Target, an IclR-family transcriptional regulator from Actinomycetes (possibly a single domain): MHLAAFEGRDVVYIDKFESRHPVRMYSRIGLTASLHSAAVAKVLLADLPTERREAIATSIDYVKATENTIMSPRALLAELSTVRQQGWAQDNCEHEPLVHRIAVPIRDASGAVVAAASTSVPTMLLDAAGLLDLLPGLATTAEAISRELGYLPKGTAP

Starting minibinder, 93 residues: RRPRPGVFTPAEFAIAAAGPLRTLRRYDRLPRRQYLRRDNPDATDDDVDALPEKPLEAYEGVRLTPDDRAELARVGRRNRRAFRAALDEYYAR

Folding the sequences together gives this model.
């Protein structure tokens, strides 16, 4: 499980937690996430005000990492609209050809997304359906963290 | 139940929750401290606690120093050790 947040306009991995029997992947605390291919970046970008989200999308150097990499501001903004509507993001082998990821938001008392949590799995271990089976556990954990930060979902307010 | 290599279970996600909280509370404080130190070089954590609550984007343009990053790295190492100990305890039962 990875934790990421904004540092200025960059998305930075700020913590990680490996399963008991980890599959090694090149990530460490302090690395920047790809803004157009990382699931955590999509979660963070999707919550930004429209003007800021569009400015960042236009400024990205769209480096192709795989055949699935999002390669334009228009395609990224459409993806971010889906992320806002569904409340989670996916990296469908967009950064690495054999790794897929899901990410969920962590919110503070203001209701703003302040971080994203993700889980990554090689496609050889879990297919797309298997990856999505991890979403409830990841989302429940992110919601627990959000409540500890003072987040009150509208359906739970007195 | 035996975990699959590289795959988190719901229980493992739940055990992992404490680390992100500790990291995020520290991560929120550091940009606010650097913001104060632009005009108040000796600003302390108590001075940060006296700031009005504002989103981190209100402190946009403030960079973490190498010392701030070292502090986050120490928190992260502590979190990782605690998480591994909690996993070991969970699976010992």
């Amino acid at each position: 499980m990875h934790l990421a947040a904004f540092e200025g306009r960059d998305v930075v991995y700020i913590d990680k937690f490996e399963s008991r029997h980890p599959v090694r992947m090149y990530s460490r605390i302090g690395l920047t996430a790809s803004l157009h291919s990382a699931a955590v970046a999509k979660v963070l970008l999707a919550d930004l005000p429209t003007e800021r989200r569009e400015a960042i999308a236009t400024s990205i150097d769209y480096v192709k990492a795989t055949e699935n990499t999002i390669m334009s501001p228009r395609a990224l903004l459409a993806e971010l609209s889906t992320v806002r509507q569904q409340g989670w993001a996916q990296d469908n082998c967009e950064h690495e050809p054999l790794v897929h990821r899901i990410a969920v938001p962590i919110r503070d008392a203001s209701g703003a997304v302040v971080a994203a949590a993700s889980t990554s799995v090689p496609t050889m271990l879990l297919d797309a359906a298997g990856l999505l089976d991890l979403l409830p556990g990841l989302a429940t954990t992110a919601e627990a963290i959000s409540r500890e930060l003072g987040y009150l979902p509208k359906g739970t307010a007195p | 139940r035996r975990p699959r290599p590289g795959v988190f279970t719901p229980a493992e996600f739940a055990i992992a929750a404490a680390g992100p909280l500790r990291t995020l509370r520290r991560y929120d404080r550091l940009p606010r401290r650097q913001y104060l130190r632009r005009d108040n070089p000796d600003a302390t954590d108590d001075d940060v606690d006296a700031l009005p609550e504002k989103p981190l984007e209100a402190y946009e343009g403030v960079r973490l120093t190498p010392d701030d990053r070292a502090e986050l790295a120490r928190v992260g190492r502590r979190n990782r050790r605690a998480f591994r100990a909690a996993l070991d305890e969970y699976y010992a039962r």

The site spans target strands bearing Met1, Leu3, Ile14 and Phe17, an adjoining helix bearing Thr141 and Ile145, and nearby loops. The binder covers it mainly with its N-terminal loop, helix 1 and helix 4. Nothing here is measured: all structures and effects on binding are computed predictions.

## Step 1

Problem: Binder Glu57, in helix 3, grazes target Arg52. What does Glu57 to Lys do?

Solution: Predicted affinity is about the same, so the starting design remains the running best. Lysine only brushes target Pro49 and Ala112, suggesting that this position is too peripheral for its charge to matter.

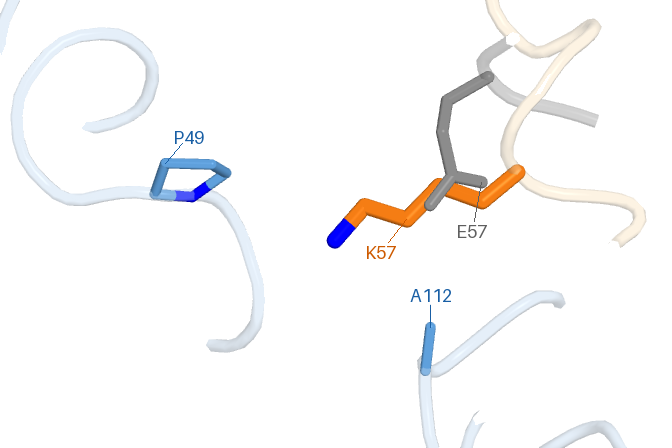
Glu57 to Lys near target Pro49 and Ala112, with the old binder overlaid on the new pose, the old side chain gray, the new one orange and target residues blue. Dashes in these pictures mark polar contacts in a single prediction; only those that persist from model to model count as bonds in the text.

## Step 2

Problem: Binder Leu24, in helix 1, nestles against target Leu3, Ile106 and Ala115, while Phe83, in helix 4, meets target Phe17. How do Leu24 to Val and Phe83 to Leu fare together?

Solution: Predicted affinity falls sharply, and the pair is dropped. No reliable bound arrangement emerges. Smaller side chains may leave hydrophobic gaps, though neither replacement can be blamed alone.

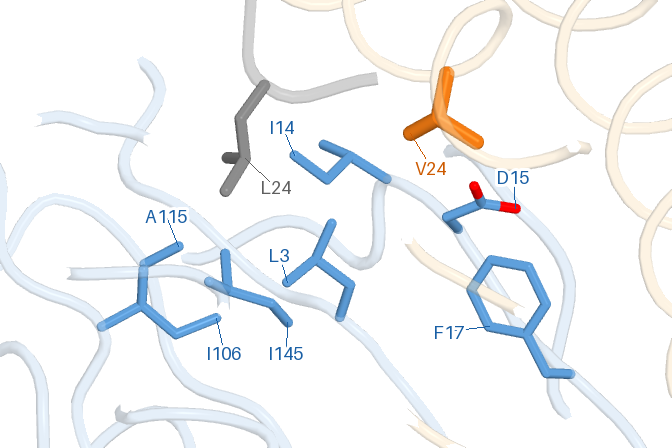
Leu24 to Val, overlaid on the earlier pose, near target Leu3, Ile106 and Ala115.

## Step 3

Problem: In helix 1, binder Phe13 lies against target Met1, Thr119, Gly137 and Leu138, with a backbone hydrogen bond to Thr141. What follows from Phe13 to Tyr, combined with Leu24 to Ile at the target's Leu3 patch?

Solution: The predicted loss is large, and neither is kept. The binder cannot be placed with confidence. Tyrosine may force a hydroxyl into largely nonpolar surroundings, or isoleucine, branched near the backbone like valine, may fit poorly.

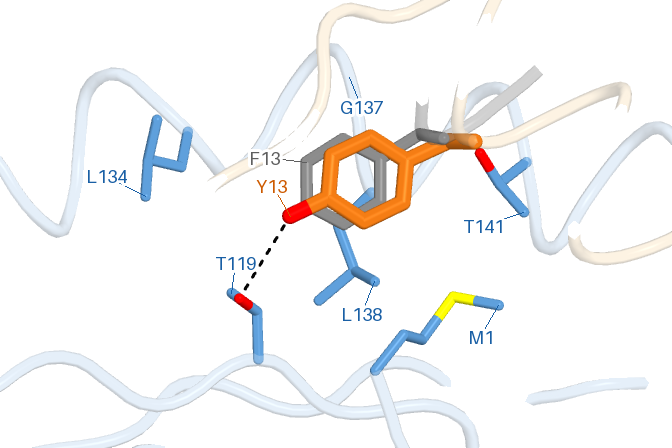
Phe13 to Tyr among target Met1, Thr119, Leu138 and Thr141.

## Step 4

Problem: In helix 4, binder Asn79 hydrogen-bonds to target Asp15 and touches Phe17, while binder Arg80 skims target Lys16. What is the effect of Asn79 to Ser with Arg80 to Asp?

Solution: They are predicted to weaken binding greatly and are discarded. Serine still touches Phe17 but loses the hydrogen bond, and aspartate grazes Lys16 and Phe17. Shorter reach or reversed charge could contribute; the pair does not separate them.

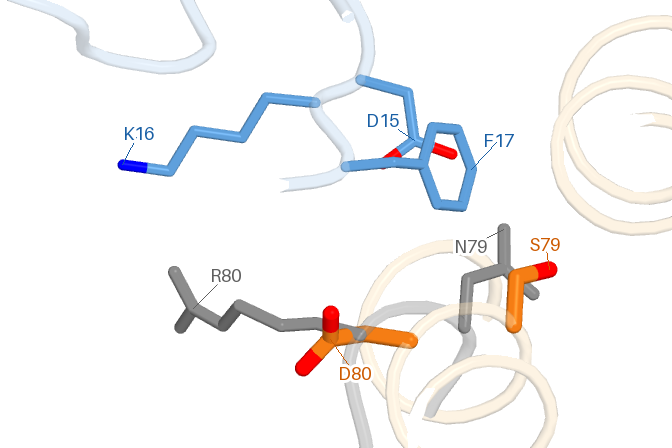
Asn79 to Ser and Arg80 to Asp beside target Asp15, Lys16 and Phe17.

## Step 5

Problem: Binder Tyr27, in helix 1, rests on target Ala5, Phe6 and Ile14 and hydrogen-bonds to the Phe6 backbone. How does Tyr27 to Phe compare?

Solution: Predicted affinity holds level, and tyrosine stays. Phenylalanine loses the hydrogen bond but keeps the packing and also meets target Glu7. The ring probably matters more than the hydroxyl.

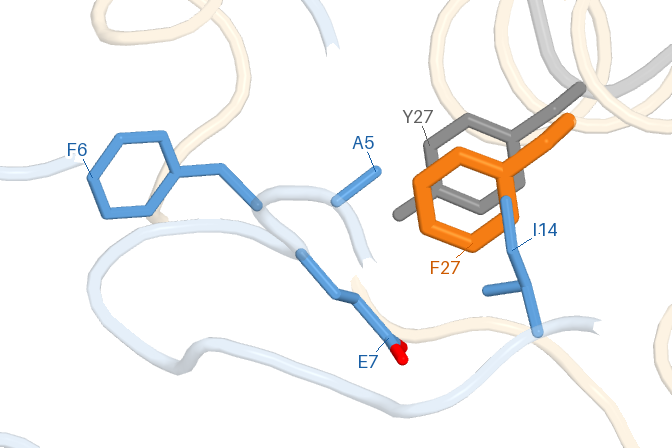
Tyr27 to Phe with target Ala5, Phe6, Glu7 and Ile14.

## Step 6

Problem: Binder Arg25, in helix 1, hydrogen-bonds to the backbone of target Glu148. What comes of Arg25 to Glu?

Solution: The predicted effect is neutral, and the running best stands. Glutamate makes no lasting target contact, so arginine's bond appears dispensable, perhaps because water can take its place.

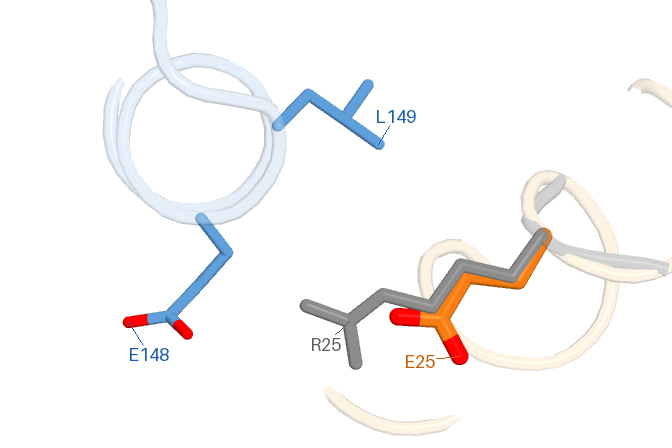
Arg25 to Glu near target Glu148 and Leu149.

## Step 7

Problem: Binder Asp39 ends helix 1 and Asn40 begins the next loop, neither in steady contact with the target. What do Asp39 to Arg and Asn40 to Asp do?

Solution: Predicted binding scarcely moves, and neither is adopted. The new residues also stay clear of the target, which likely explains the result.

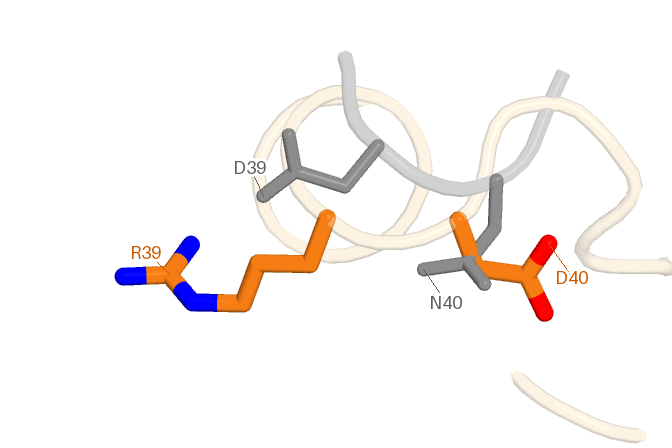
Asp39 to Arg and Asn40 to Asp, with no target residue near enough to draw.

## Step 8

Problem: Binder Tyr91, in helix 4, leans on target Arg20. How does Tyr91 to Arg fare?

Solution: Predicted affinity decreases steeply, so tyrosine remains. The variant yields no dependable complex. An aromatic ring can stack favorably on arginine, whereas a second positive charge plausibly repels it.

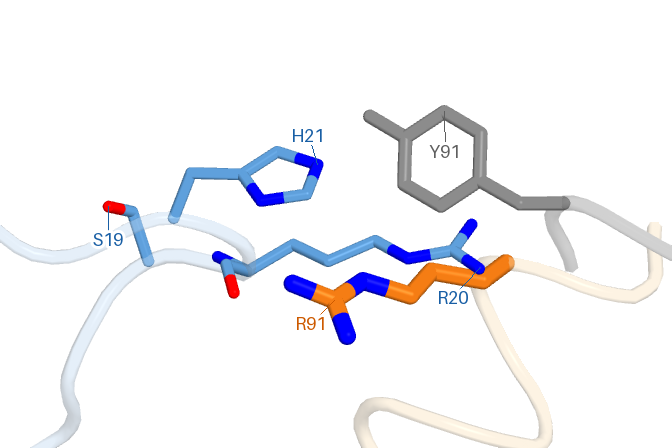
Tyr91 to Arg, overlaid on the earlier pose, beside target Ser19, Arg20 and His21.

## Step 9

Problem: In helix 4, binder Leu87 lightly touches target Glu18, Ser19 and Arg20, while binder Asp88 has no steady partner on the target. What follows from Leu87 to Met with Asp88 to Ala?

Solution: There is no clear predicted change, and both are left behind. Methionine settles against Arg20, and alanine stays out of contact. One flexible hydrophobic side chain seems to serve about as well as the other.

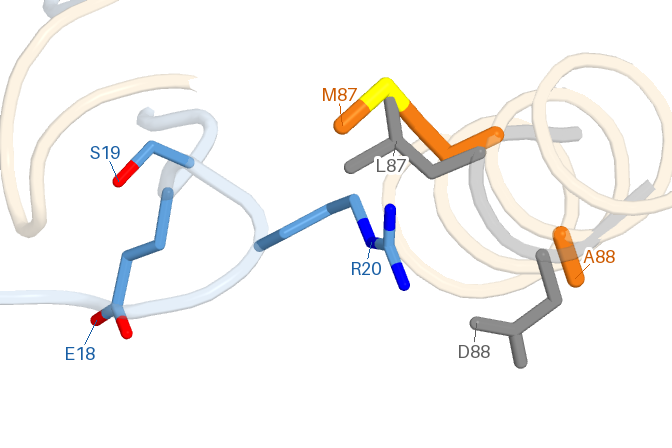
Leu87 to Met and Asp88 to Ala near target Glu18, Ser19 and Arg20.

## Step 10

Problem: Neither binder Pro31, in helix 1, nor Glu53, in a loop, touches the target consistently. What is the effect of Pro31 to Gln with Glu53 to Arg?

Solution: The pair is predicted to strengthen binding, and both enter the running best. Glutamine hydrogen-bonds to the backbone of target Phe6, arginine just reaches target Asp108, and binder Leu72 now meets target Ile14. The new bond, a steadier helix without proline or a better charge match might help, but neither replacement is tested alone.

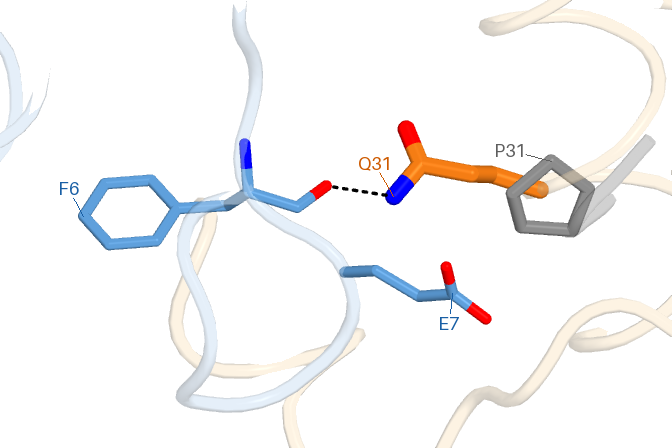
Pro31 to Gln beside target Phe6 and Glu7.

## Step 11

Problem: Binder Leu21, in helix 1, contacts target Glu148 and Leu149, and binder Gly76, in helix 4, grazes target Asp15. How do Leu21 to Phe and Gly76 to Phe fare?

Solution: The predicted effect is strongly negative, and both are rejected. The binder's placement becomes uncertain. Either ring may be too bulky, pushing its helix away from the target.

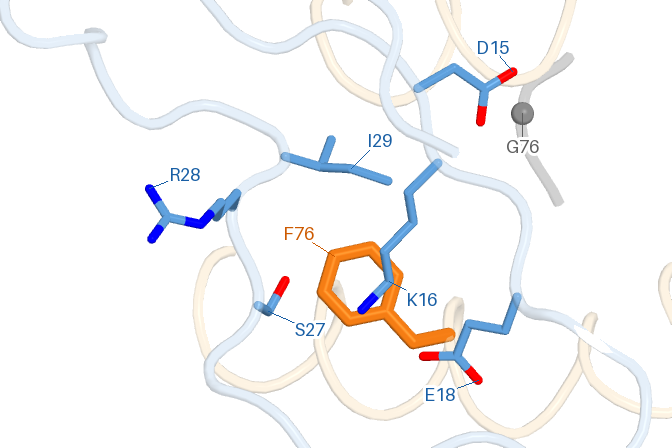
Gly76 to Phe, overlaid on the earlier pose, near target Asp15, Lys16 and Ile29.

## Step 12

Problem: Binder Thr9, in the loop before helix 1, has no persistent target contact. What does Thr9 to Asp do?

Solution: Predicted affinity is essentially unchanged, and threonine is retained. Aspartate likewise finds no partner on the target. Binder Pro3 picks up contacts with target Arg20 and His21, apparently of little value.

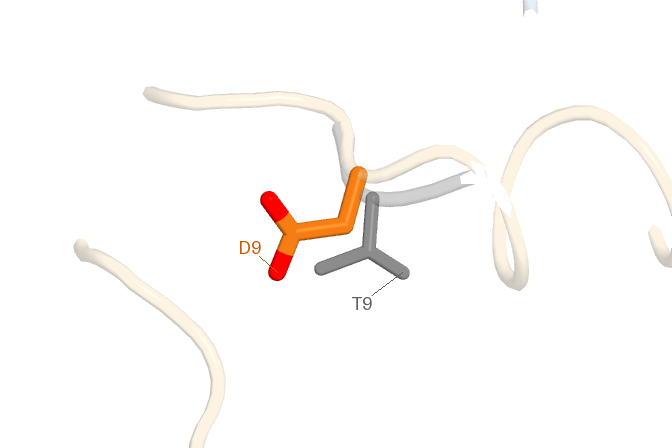
Thr9 to Asp, with no target residue within drawing range.

## Step 13

Problem: Binder Leu56, in helix 3, sits against target Phe6. What comes of Leu56 to Phe?

Solution: Neither a gain nor a loss is predicted, so leucine stays. The ring also sits against Phe6, suggesting room for either side chain. Binder Asn79 loses its hydrogen bond to target Asp15, so losing that bond alone may not explain step 4.

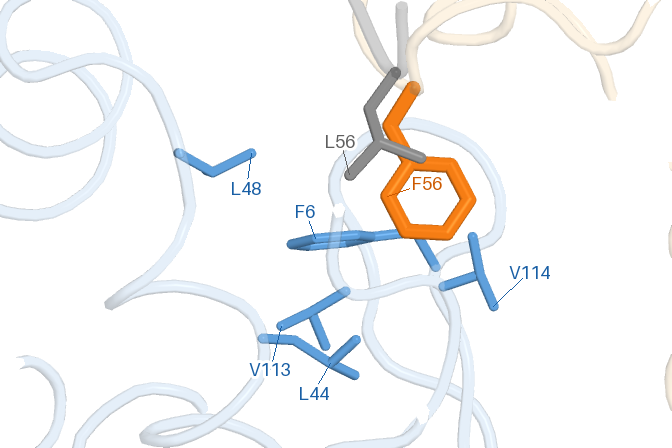
Leu56 to Phe among target Phe6, Leu44, Leu48 and Val113.

## Step 14

Problem: In helix 4, binder Leu72 touches target Ile14, and binder Phe83 touches target Phe17. What follows from Leu72 to Tyr with Phe83 to Tyr?

Solution: Predicted affinity falls, and the pair is set aside. Both contacts persist, and Tyr83 also meets target Glu18 and hydrogen-bonds to its backbone. The Asn79 bond disappears, as it does without net cost in step 13, so the contacts do not readily explain the loss.

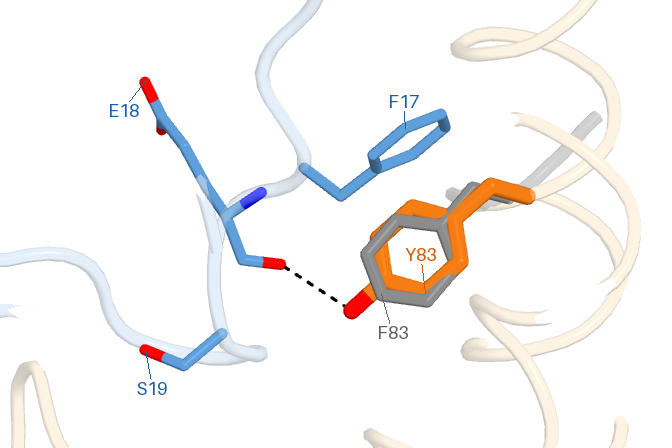
Phe83 to Tyr with target Phe17, Glu18 and Ser19.

## Step 15

Problem: In the running best, Glu12 of helix 1 hydrogen-bonds to the backbone of target Arg20. How does Glu12 to Thr compare?

Solution: The predicted effect is negligible, and glutamate remains. The shorter threonine has no stable target contact, implying that this bond adds little.

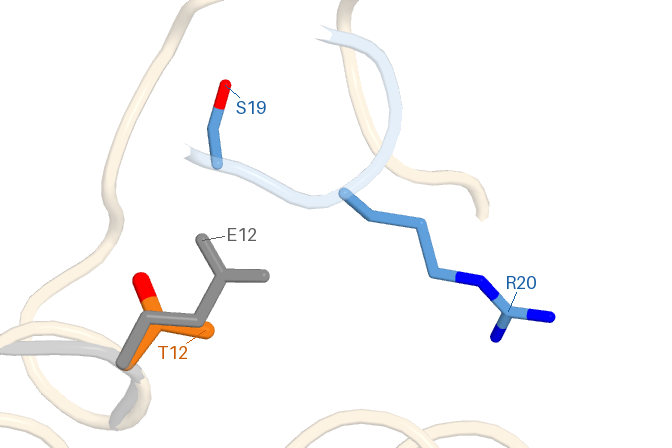
Glu12 to Thr near target Ser19 and Arg20.

## Step 16

Problem: Binder Pro20, within helix 1, presses on target Leu3, Phe17 and Ile145. What is the effect of Pro20 to Ala?

Solution: Predicted affinity rises, and alanine joins the running best. It keeps only the Phe17 contact, but binder Phe13, Ala16 and Ala17 gain packing against target Thr141, Phe17 and Ile145, respectively. Proline lacks the backbone NH that a helix uses for hydrogen bonding, so alanine probably lets this stretch form a more regular, better-seated helix.

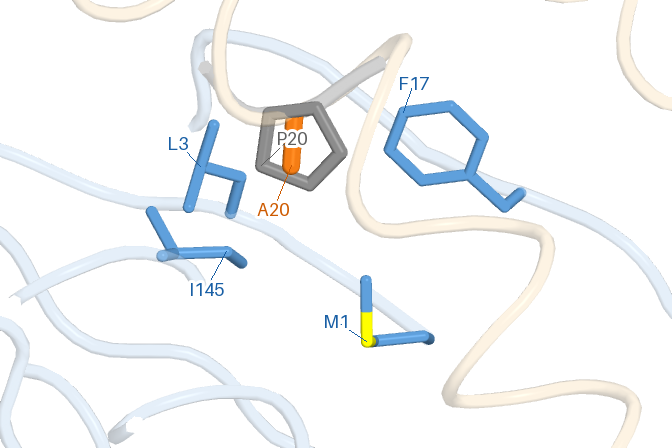
Pro20 to Ala among target Met1, Leu3, Phe17 and Ile145.

## Step 17

Problem: Binder Phe8, in the N-terminal loop, covers target Met1, Phe17, Glu18 and Ser19. Binder Arg84, in helix 4, now has no steady target contact. What do Phe8 to Ser and Arg84 to Asp do?

Solution: Predicted binding stays roughly level, and neither is carried forward. Serine skims target Met1, Thr119 and Leu134, while aspartate skims target Glu18, Arg20 and Arg24. Other contacts vanish, including the backbone bond from binder Gly6 to target His21. The contacts leave it unclear why so little changes.

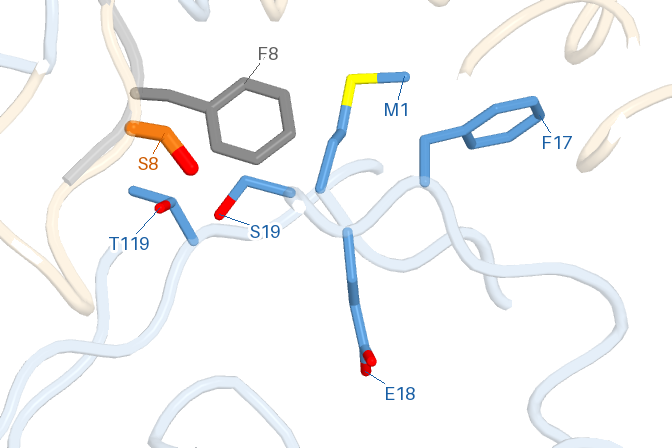
Phe8 to Ser near target Met1, Phe17, Glu18 and Ser19.

## Step 18

Problem: Binder Gly76, in helix 4, lies just within reach of target Asp15. How does Gly76 to Asp fare?

Solution: Predicted affinity is much the same, and glycine stays. Aspartate contacts target Asp15 and Ile29, bringing two negative charges close together. Added packing may offset the repulsion and the contacts lost at binder Glu60 and Leu72.

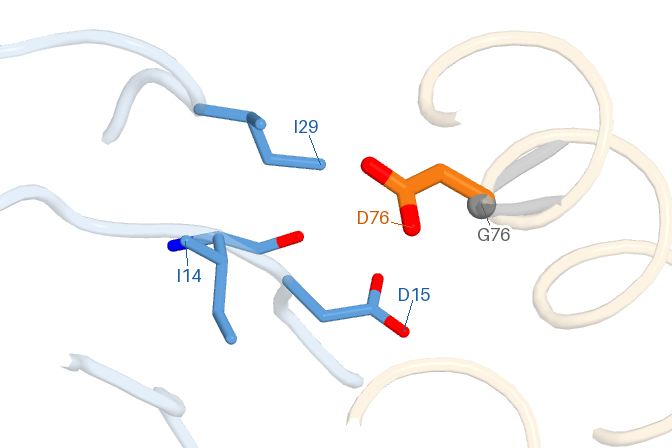
Gly76 to Asp beside target Ile14, Asp15 and Ile29.

## The overall best

The design from step 16 carries Pro20 to Ala, Pro31 to Gln and Glu53 to Arg. Its interface is modelled with confidence, and its predicted gain over the start is large.

Final sequence: RRPRPGVFTPAEFAIAAAGALRTLRRYDRLQRRQYLRRDNPDATDDDVDALPRKPLEAYEGVRLTPDDRAELARVGRRNRRAFRAALDEYYAR

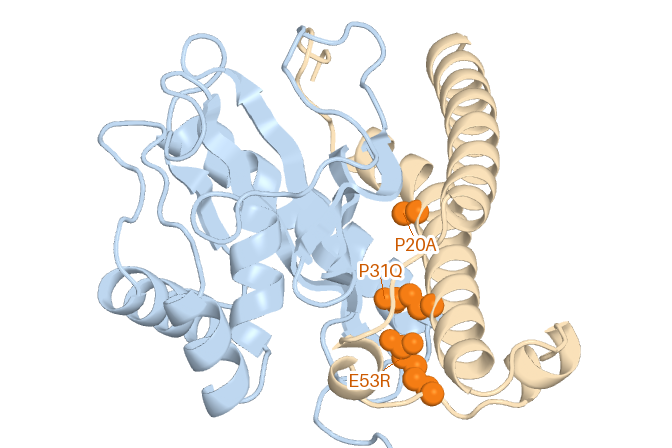
The whole final complex, with the target pale blue, the binder pale orange and side chains that differ from the start as orange spheres.

Against this target, the predictions favor a well-seated helix 1 with Phe13, Leu21, Leu24 and an aromatic ring at position 27 on its hydrophobic face. They prefer alanine to proline at position 20, and favor Gln31, which reaches the target backbone, together with Arg53. In helix 4 they favor keeping Tyr91 against target Arg20, and Asn79 and Phe83 against target Phe17. Support for Phe13, Leu21, Leu24, Asn79 and Phe83 comes only from paired replacements, so their individual importance is uncertain.

The predictions tolerate changes in charge at peripheral binder positions such as 9, 12, 25 and 57. They argue against arginine at 91 and, with the same caution about pairs, against valine or isoleucine at 24, leucine at 83, tyrosine at 13, 72 or 83, phenylalanine at 21 and 76, and serine at 79 combined with aspartate at 80.